# Substitutions in a minibinder against a bacterial YEATS domain-containing protein

The target is a bacterial YEATS domain-containing protein.

Target sequence: MNLRLRNAWKYTGDDLWDWRVFLEDDGTGDLDEVEWVEYLLHPTFPQPRRIRKDRDSQFSLSTRGWGVFLIRAFAHTRDGEKIKLQHQLHLSYDPEEGETD

Starting minibinder: NSGRLRMGRNFDPLSEKRQRRYAREMVAFLERMLRRYDYPVLQAFNREHIARLKAALAIEDAAAFRKAASAAVDEVRNAGGPDLSPNDLQ

Co-folded model of the target and the binder:
């Protein structure tokens, strides 16, 4: 199964970012095999275990913060498998490097 | 000045003068975050790191200052943030 995490961000000033993390299958269709994703954020976030079930958004989690850390996640498949995923969060002050919705 | 902190700047290679400025700016940033966000875990984290950075800034010896401040700076740079998405499920 070909699944990975990616992130996008927007610097909002005052050393704070809006950012999102989402699942990507690189066009294989493997996203359709995922039922839900649990994200494990840094413990300084409120409710650092976050559940996403929205396939249409690529199971996107949007939030706000200042720090960078290793995001951990589990993709739960429709056939009952649990796939461990990790992604080093990337944030930048350069608005040309980020993406906003 | 919150725009001067530059959270992504590496602390360790800076001159002592710049390291002390960075630490003071981080204290100011964390104090603003305390006023802005009322989440107990984040408040406890911010209060702890403000206290550690202020204690480090009181140290006159440059090497001792840097050792004390560097750990606190790294922890703040790796920390999370104040937000809870309305779509969160537990």
């Amino acid at each position: 199964m070909n699944l990975r995490l990616r992130n996008a961000w927007k610097y909002t000033g005052d050393d704070l970012w809006d950012w999102r993390v989402f699942l990507e299958d690189d066009g294989t269709g493997d996203l359709d095999e995922v039922e839900w994703v649990e994200y494990l954020l840094h413990p300084t976030f409120p409710q650092p275990r976050r559940i996403r079930k929205d396939r249409d958004s690529q199971f996107s989690l949007s939030t706000r913060g200042w720090g960078v850390f290793l995001i951990r996640a589990f993709a739960h498949t429709r056939d009952g498998e649990k796939i461990k995923l990790q992604h080093q969060l990337h944030l930048s002050y350069d608005p040309e490097e980020g993406e906003t919705d | 000045n919150s725009g001067r902190l530059r959270m992504g700047r590496n602390f360790d290679p800076l001159s002592e003068k710049r390291q002390r400025r960075y630490a003071r700016e981080m204290v100011a940033f964390l104090e603003r975050m305390l006023r802005r966000y009322d989440y107990p875990v984040l408040q406890a984290f911010n209060r702890e790191h403000i206290a550690r950075l202020k204690a480090a800034l009181a140290i006159e010896d440059a090497a001792a200052f840097r050792k004390a401040a560097s750990a606190a700076v790294d922890e703040v740079r790796n920390a999370g943030g104040p937000d809870l998405s309305p779509n969160d499920l537990q």

The structures and binding outcomes here all come from prediction, not measurement.

## Gly80→Lys

Predicted binding by the Gly80→Lys mutant falls far behind that of the starting design, our incumbent. Gly80 sits in a binder loop, where its backbone hydrogen-bonds to target Thr44 and to the backbone of target Trp66. The lysine mutant cannot be placed reliably on the target, so it has no new contacts to interpret. Plausibly, such a close approach leaves no room for a long side chain.

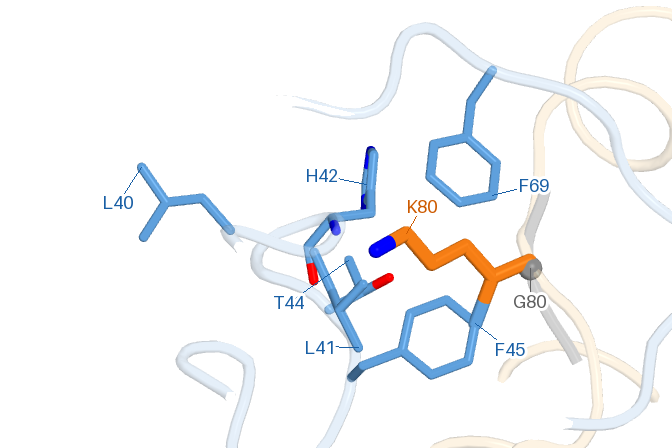
Gly80→Lys, with the old residue in gray, the new one in orange, and target residues including His42, Thr44, Phe45 and Phe69 in blue. These views use one predicted model apiece and draw its polar contacts as dashes; only those that persist from model to model count as bonds in the text.

## Arg77→Gln

What Arg77→Gln does, basically, is boost predicted binding. Either residue, in the binder's third helix, makes the same backbone-to-backbone hydrogen bond with target Val68, so the local contacts do not explain the gain. Elsewhere, binder Arg4 now rests against target Tyr93, and binder Met7 against target Trp17. This mutant becomes the incumbent.

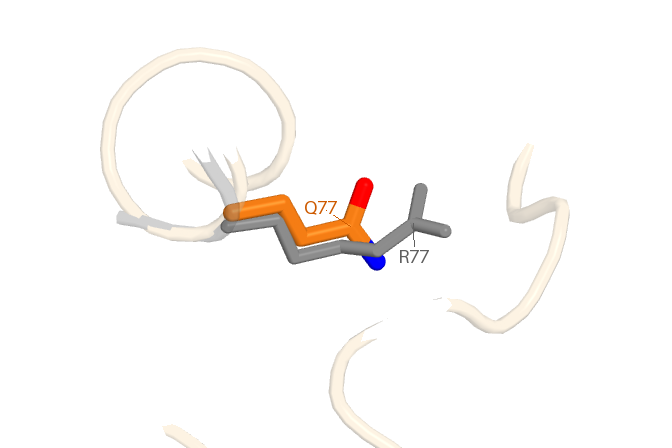
Arg77→Gln, with no target residue near enough to be drawn.

## Gly80→Trp

The predicted change in binding for Gly80→Trp is a large decrease. Tryptophan keeps the backbone hydrogen bond to target Thr44 and leans on target Phe45, but loses the backbone bond to target Trp66. The salt bridge from binder Asp88 to target Arg52 also disappears. The bulky ring probably pushes the loop out of position, and glycine stays.

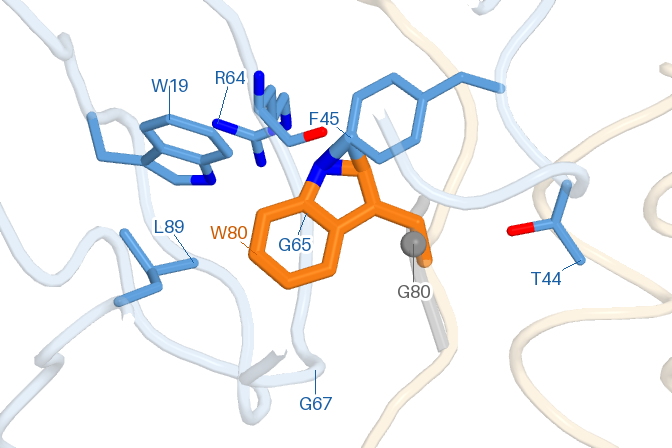
Gly80→Trp among target residues including Thr44, Phe45, Gly65 and Gly67.

## Met7→Tyr + Phe45→Tyr

Modelled binding by the Met7→Tyr + Phe45→Tyr mutant trails that of the incumbent. Binder Met7, in a loop, touches target Trp17 and Trp66 while its backbone hydrogen-bonds to target Tyr93. Tyrosine keeps Trp17 but trades the others for target Val68 and Leu91.

In the second helix, binder Phe45 lies against target Thr44, and tyrosine there also reaches target His42. Binder Leu5 gains contact with target Asp15, while binder Asp88 loses its salt bridge to target Arg52. Either substitution could be responsible for the decline, and neither is kept.

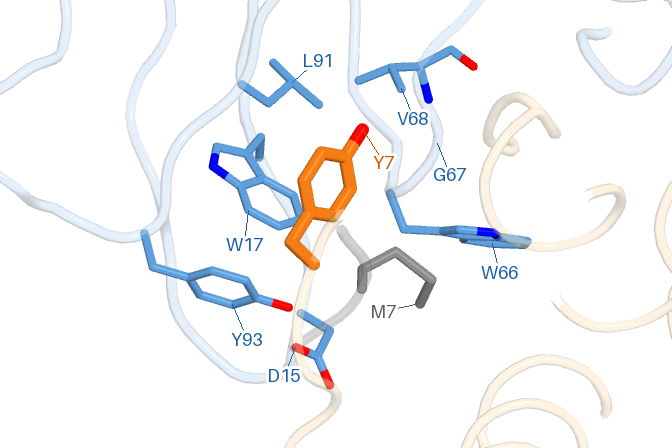
Met7→Tyr with target residues including Trp17, Trp66, Val68, Leu91 and Tyr93.

## Ala79→Pro + Pro82→Glu

What Ala79→Pro + Pro82→Glu does is sharply reduce predicted binding. Both sites flank Gly80 in the binder loop. Ala79 shares a backbone hydrogen bond with target Gly67, whereas proline, which has no amide hydrogen to donate, merely rests against target His42 and Gly67. At position 82, proline's contact with target Trp66 gives way to a glutamate with no lasting partner. Both losses may matter, and the pair is dropped.

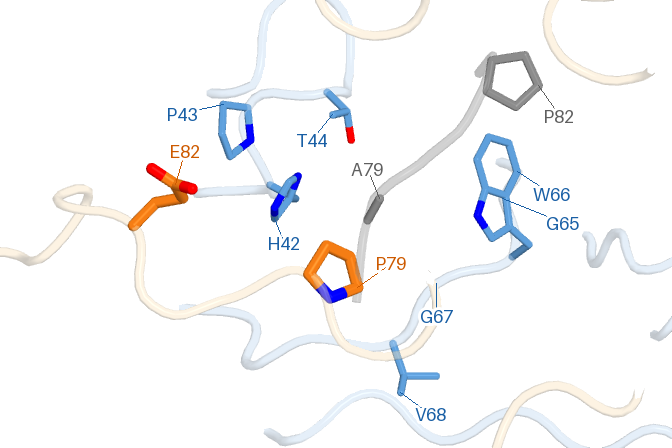
Ala79→Pro + Pro82→Glu with target residues including His42, Trp66 and Gly67.

## Gly8→Leu + Leu84→Ser

For Gly8→Leu + Leu84→Ser, the computed change in binding is an increase. Neither loop position holds a consistent target contact in the incumbent. The new Leu8 nestles against target Trp17, Leu91 and Tyr93, and its backbone hydrogen-bonds to Tyr93, while Ser84 only grazes target Arg64.

Binder Met7 gains packing and a backbone hydrogen bond with target Asp15, and binder Gly80 gains a backbone bond with target Gly67. Binder Arg4 and Asp88 let go of target Tyr93 and Arg52, respectively. Covering a hydrophobic patch with leucine is the likeliest explanation, though no mutant separates the two substitutions. Both enter the incumbent.

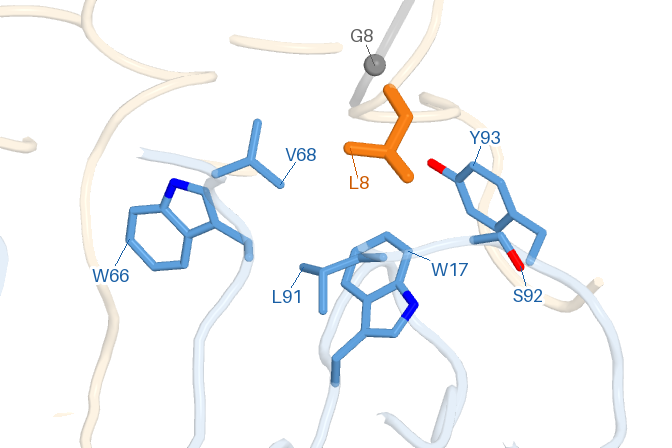
Gly8→Leu with target residues including Trp17, Leu91, Ser92 and Tyr93.

## Ser85→Asp

Predicted binding by the Ser85→Asp mutant resembles that of the incumbent. This loop serine brushes target Ser62 and Thr63, and aspartate brushes only Ser62. The added charge appears to find no partner, and serine is retained.

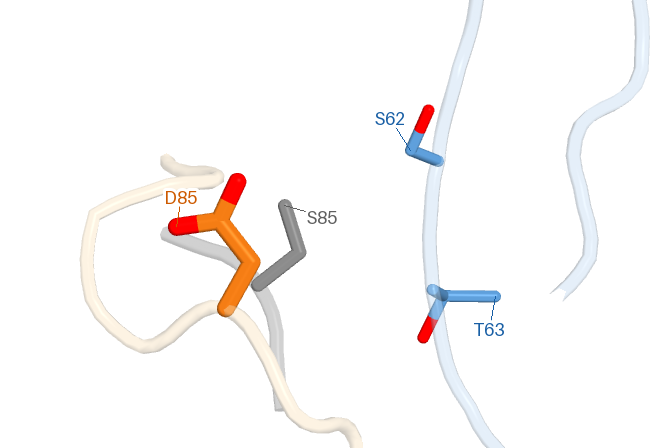
Ser85→Asp beside target Ser62 and Thr63.

## Ser84→Asp + Asn87→Trp

What Ser84→Asp + Asn87→Trp does, basically, is leave predicted binding as it was. In the binder's final loop, Ser84 and Asn87 only skim target Arg64 and Arg52, respectively. Asp84 forms a salt bridge with Arg64, and Trp87 lies against target Pro46, Gln47 and Arg50. These look like useful additions, but the cost of shedding water and ordering a loop may offset them. The incumbent stands.

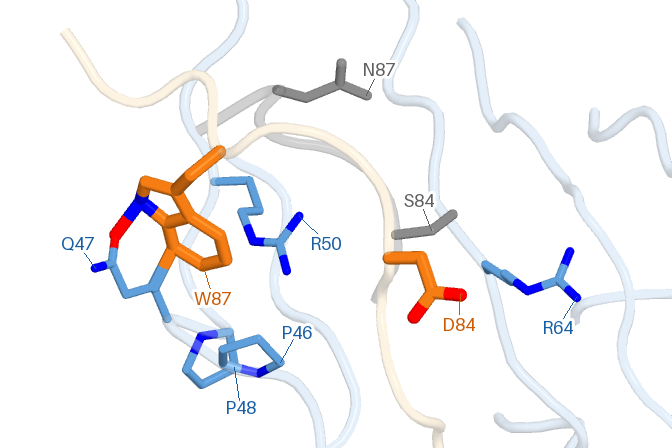
Ser84→Asp + Asn87→Trp, with the old binder overlaid on the new pose, near target Pro46, Gln47, Arg50 and Arg64.

## Asn78→Ala

The expected change in binding for Asn78→Ala is essentially none. Asn78, in the third helix, makes only glancing contact with target His42, Val68 and Phe69, and alanine does likewise, adding target Gly67. Elsewhere, binder Leu8 reaches target Val68 and binder Asp88 regains its salt bridge to target Arg52, but binder Tyr39 loses its hydrogen bond and packing with target Phe45. These shifts may cancel out. Asparagine stays.

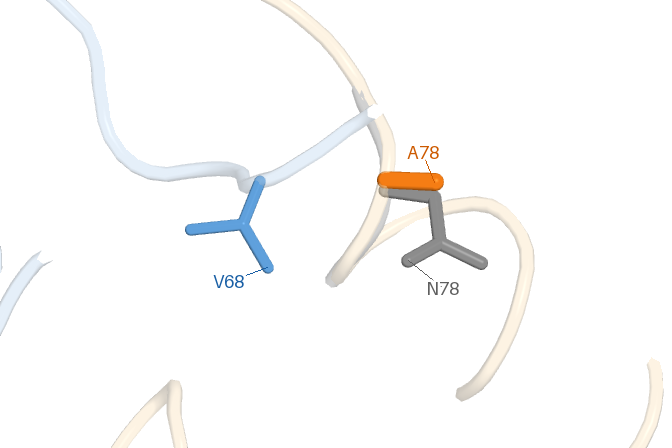
Asn78→Ala beside target Val68.

## Leu42→Arg

Modelled binding by the Leu42→Arg mutant lags far behind that of the incumbent. Leu42, in the binder's second helix, presses against target Trp66. Arginine gives that up and scarcely reaches target Thr44, Phe45 and Pro46. Binder Tyr39 also loses its hold on target Phe45, and binder Gly80 its backbone bond to Trp66. A long, charged side chain seems to unsettle this nonpolar region, so leucine is kept.

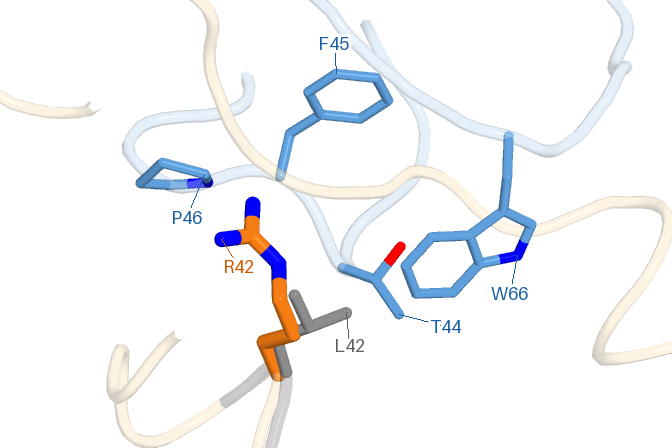
Leu42→Arg with target Thr44, Phe45, Pro46 and Trp66.

## Asp88→Trp

In effect, Asp88→Trp leaves computed binding where it was. Asp88, near the binder's end, has no stable target partner in the incumbent. Tryptophan settles against target Trp9, Lys10, Asp18, Trp19 and Arg20, but extra contact from a presumably mobile tail seems to count for little. It is not carried forward.

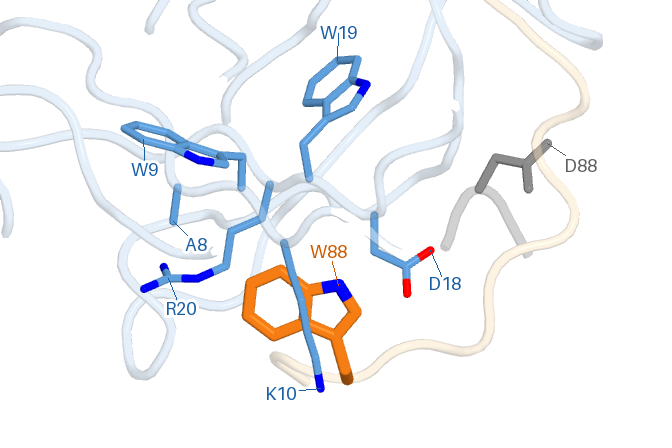
Asp88→Trp, with the old binder overlaid on the new pose, near target Trp9, Lys10, Asp18, Trp19 and Arg20.

## Gly80→Ser

The predicted change in binding for Gly80→Ser is a decrease. Serine preserves the backbone hydrogen bond to target Thr44 and touches target Phe45 and Phe69, but the backbone bonds to target Trp66 and Gly67 vanish. Together with lysine and tryptophan, this suggests that even a small side chain disturbs the loop's fit, and larger ones disturb it more. Glycine remains.

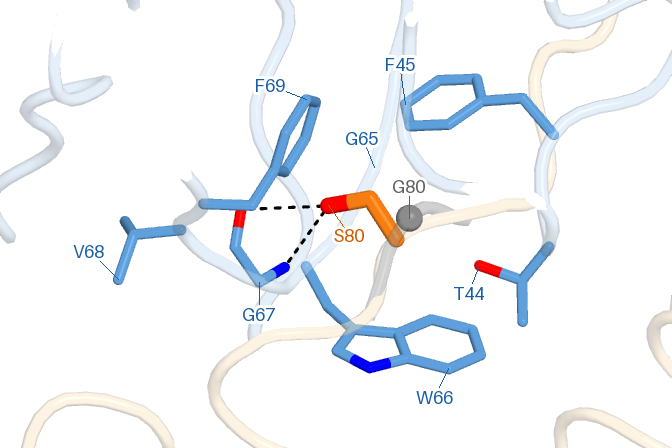
Gly80→Ser with target residues including Thr44, Phe45, Trp66, Gly67 and Phe69.

## Pro82→Val

Predicted binding by the Pro82→Val mutant surpasses that of the incumbent. The loop proline contacts target Leu16 and Trp66. Valine sits against target Arg64 and Trp66 and adds a backbone-to-backbone hydrogen bond with Arg64. It probably helps by supplying the amide hydrogen that proline lacks while remaining nonpolar.

Nearby, binder Ala79 gains contact with target His42, although binder Gly80 loses its backbone bond to target Gly67 and binder Asp83 leaves target Phe45. This mutant becomes the incumbent.

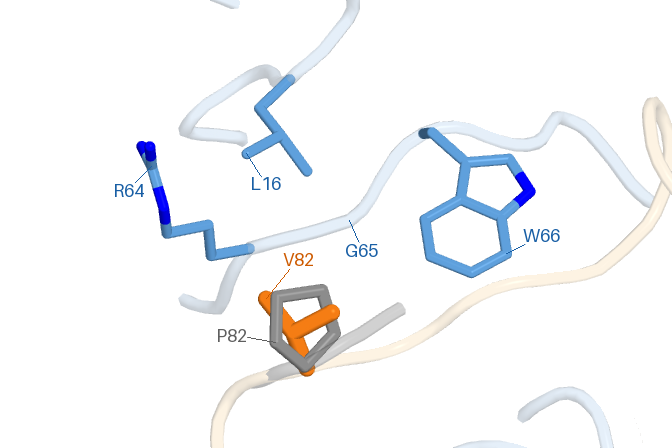
Pro82→Val with target Leu16, Arg64, Gly65 and Trp66.

## Arg6→Lys

What Arg6→Lys does is leave modelled binding about the same. Both long, positively charged side chains lie against target Tyr93 from this loop position, although binder Leu8 slips away from target Ser92 in the mutant. The two seem interchangeable here, and arginine stays.

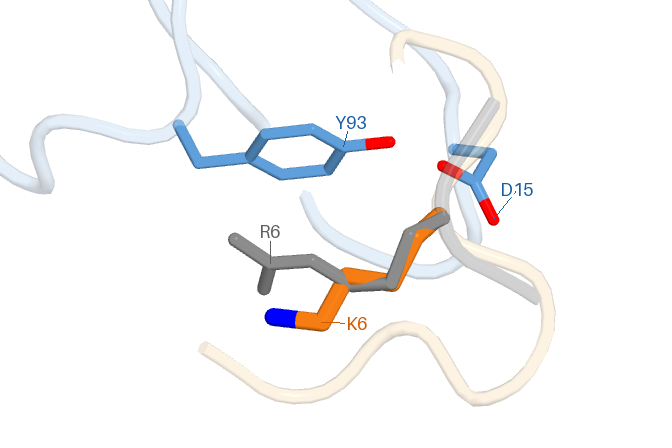
Arg6→Lys with target Asp15 and Tyr93.

## Leu42→Asp + Phe45→Ile

For Leu42→Asp + Phe45→Ile, the computed change in binding is a steep decrease. In the binder's second helix, isoleucine maintains phenylalanine's contact with target Thr44, but aspartate abandons target Trp66 and only grazes target Pro46. Binder Tyr39 again loses its hydrogen bond and packing with target Phe45. The parallel with Leu42→Arg suggests that position 42 tolerates neither charge, though isoleucine may contribute. Neither substitution is kept.

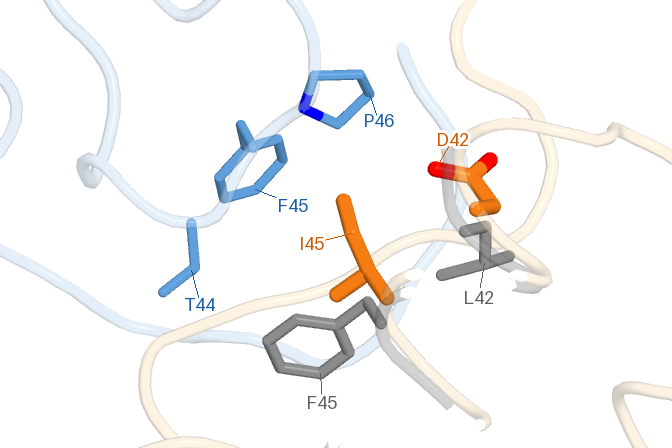
Leu42→Asp + Phe45→Ile, with the old binder overlaid on the new pose, near target Thr44, Phe45 and Pro46.

## Asn87→Leu

Expected binding by the Asn87→Leu mutant is close to that of the incumbent. The tail asparagine lightly touches target Ile51 and Ser62, and leucine finds no persistent contact. There is apparently little to lose here, and the incumbent is unchanged.

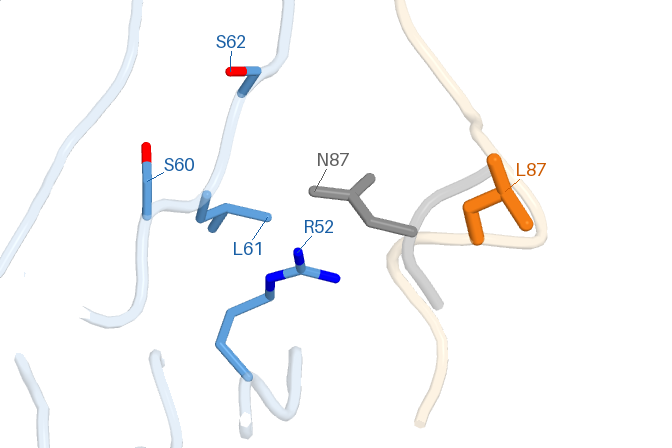
Asn87→Leu with target Arg52, Ser60, Leu61 and Ser62.

## The final design: Gly8→Leu + Arg77→Gln + Pro82→Val + Leu84→Ser

The best design carries these four substitutions. It is predicted to bind far better than the starting design, with a confidently modelled interface.

Final sequence: NSGRLRMLRNFDPLSEKRQRRYAREMVAFLERMLRRYDYPVLQAFNREHIARLKAALAIEDAAAFRKAASAAVDEVQNAGGVDSSPNDLQ

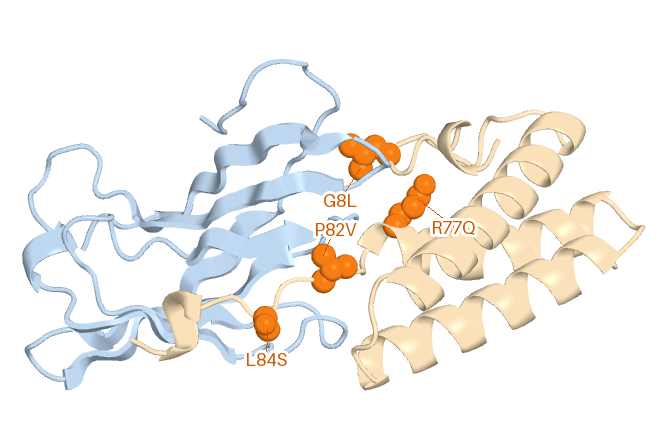
The whole final complex, with the target in pale blue, the binder in pale orange, and side chains that differ from the start as orange spheres.

## What this target wants from a binder

The predictions favor a binder backbone that runs closely along target Arg64 to Val68, hydrogen-bonding through binder positions 76, 77, 79, 80 and 82. They prefer glycine at 80, valine over proline at 82 and, for unclear reasons, glutamine over arginine at 77. Alanine at 79 preserves a backbone bond that proline loses.

They also favor nonpolar cover for target Trp66, supplied by binder Met7, Phe29, Leu30, Met33, Leu42 and Val82. Alongside, binder Tyr39 holds target Phe45 and Pro46. Leucine at binder position 8, tested only together with Ser84, appears to suit the patch formed by target Trp17, Leu91 and Tyr93.

Added charge or bulk in the binder's tail brings no predicted gain, even when it creates contacts. What the predictions most clearly advise against is a side chain at binder position 80 or a charge at binder position 42.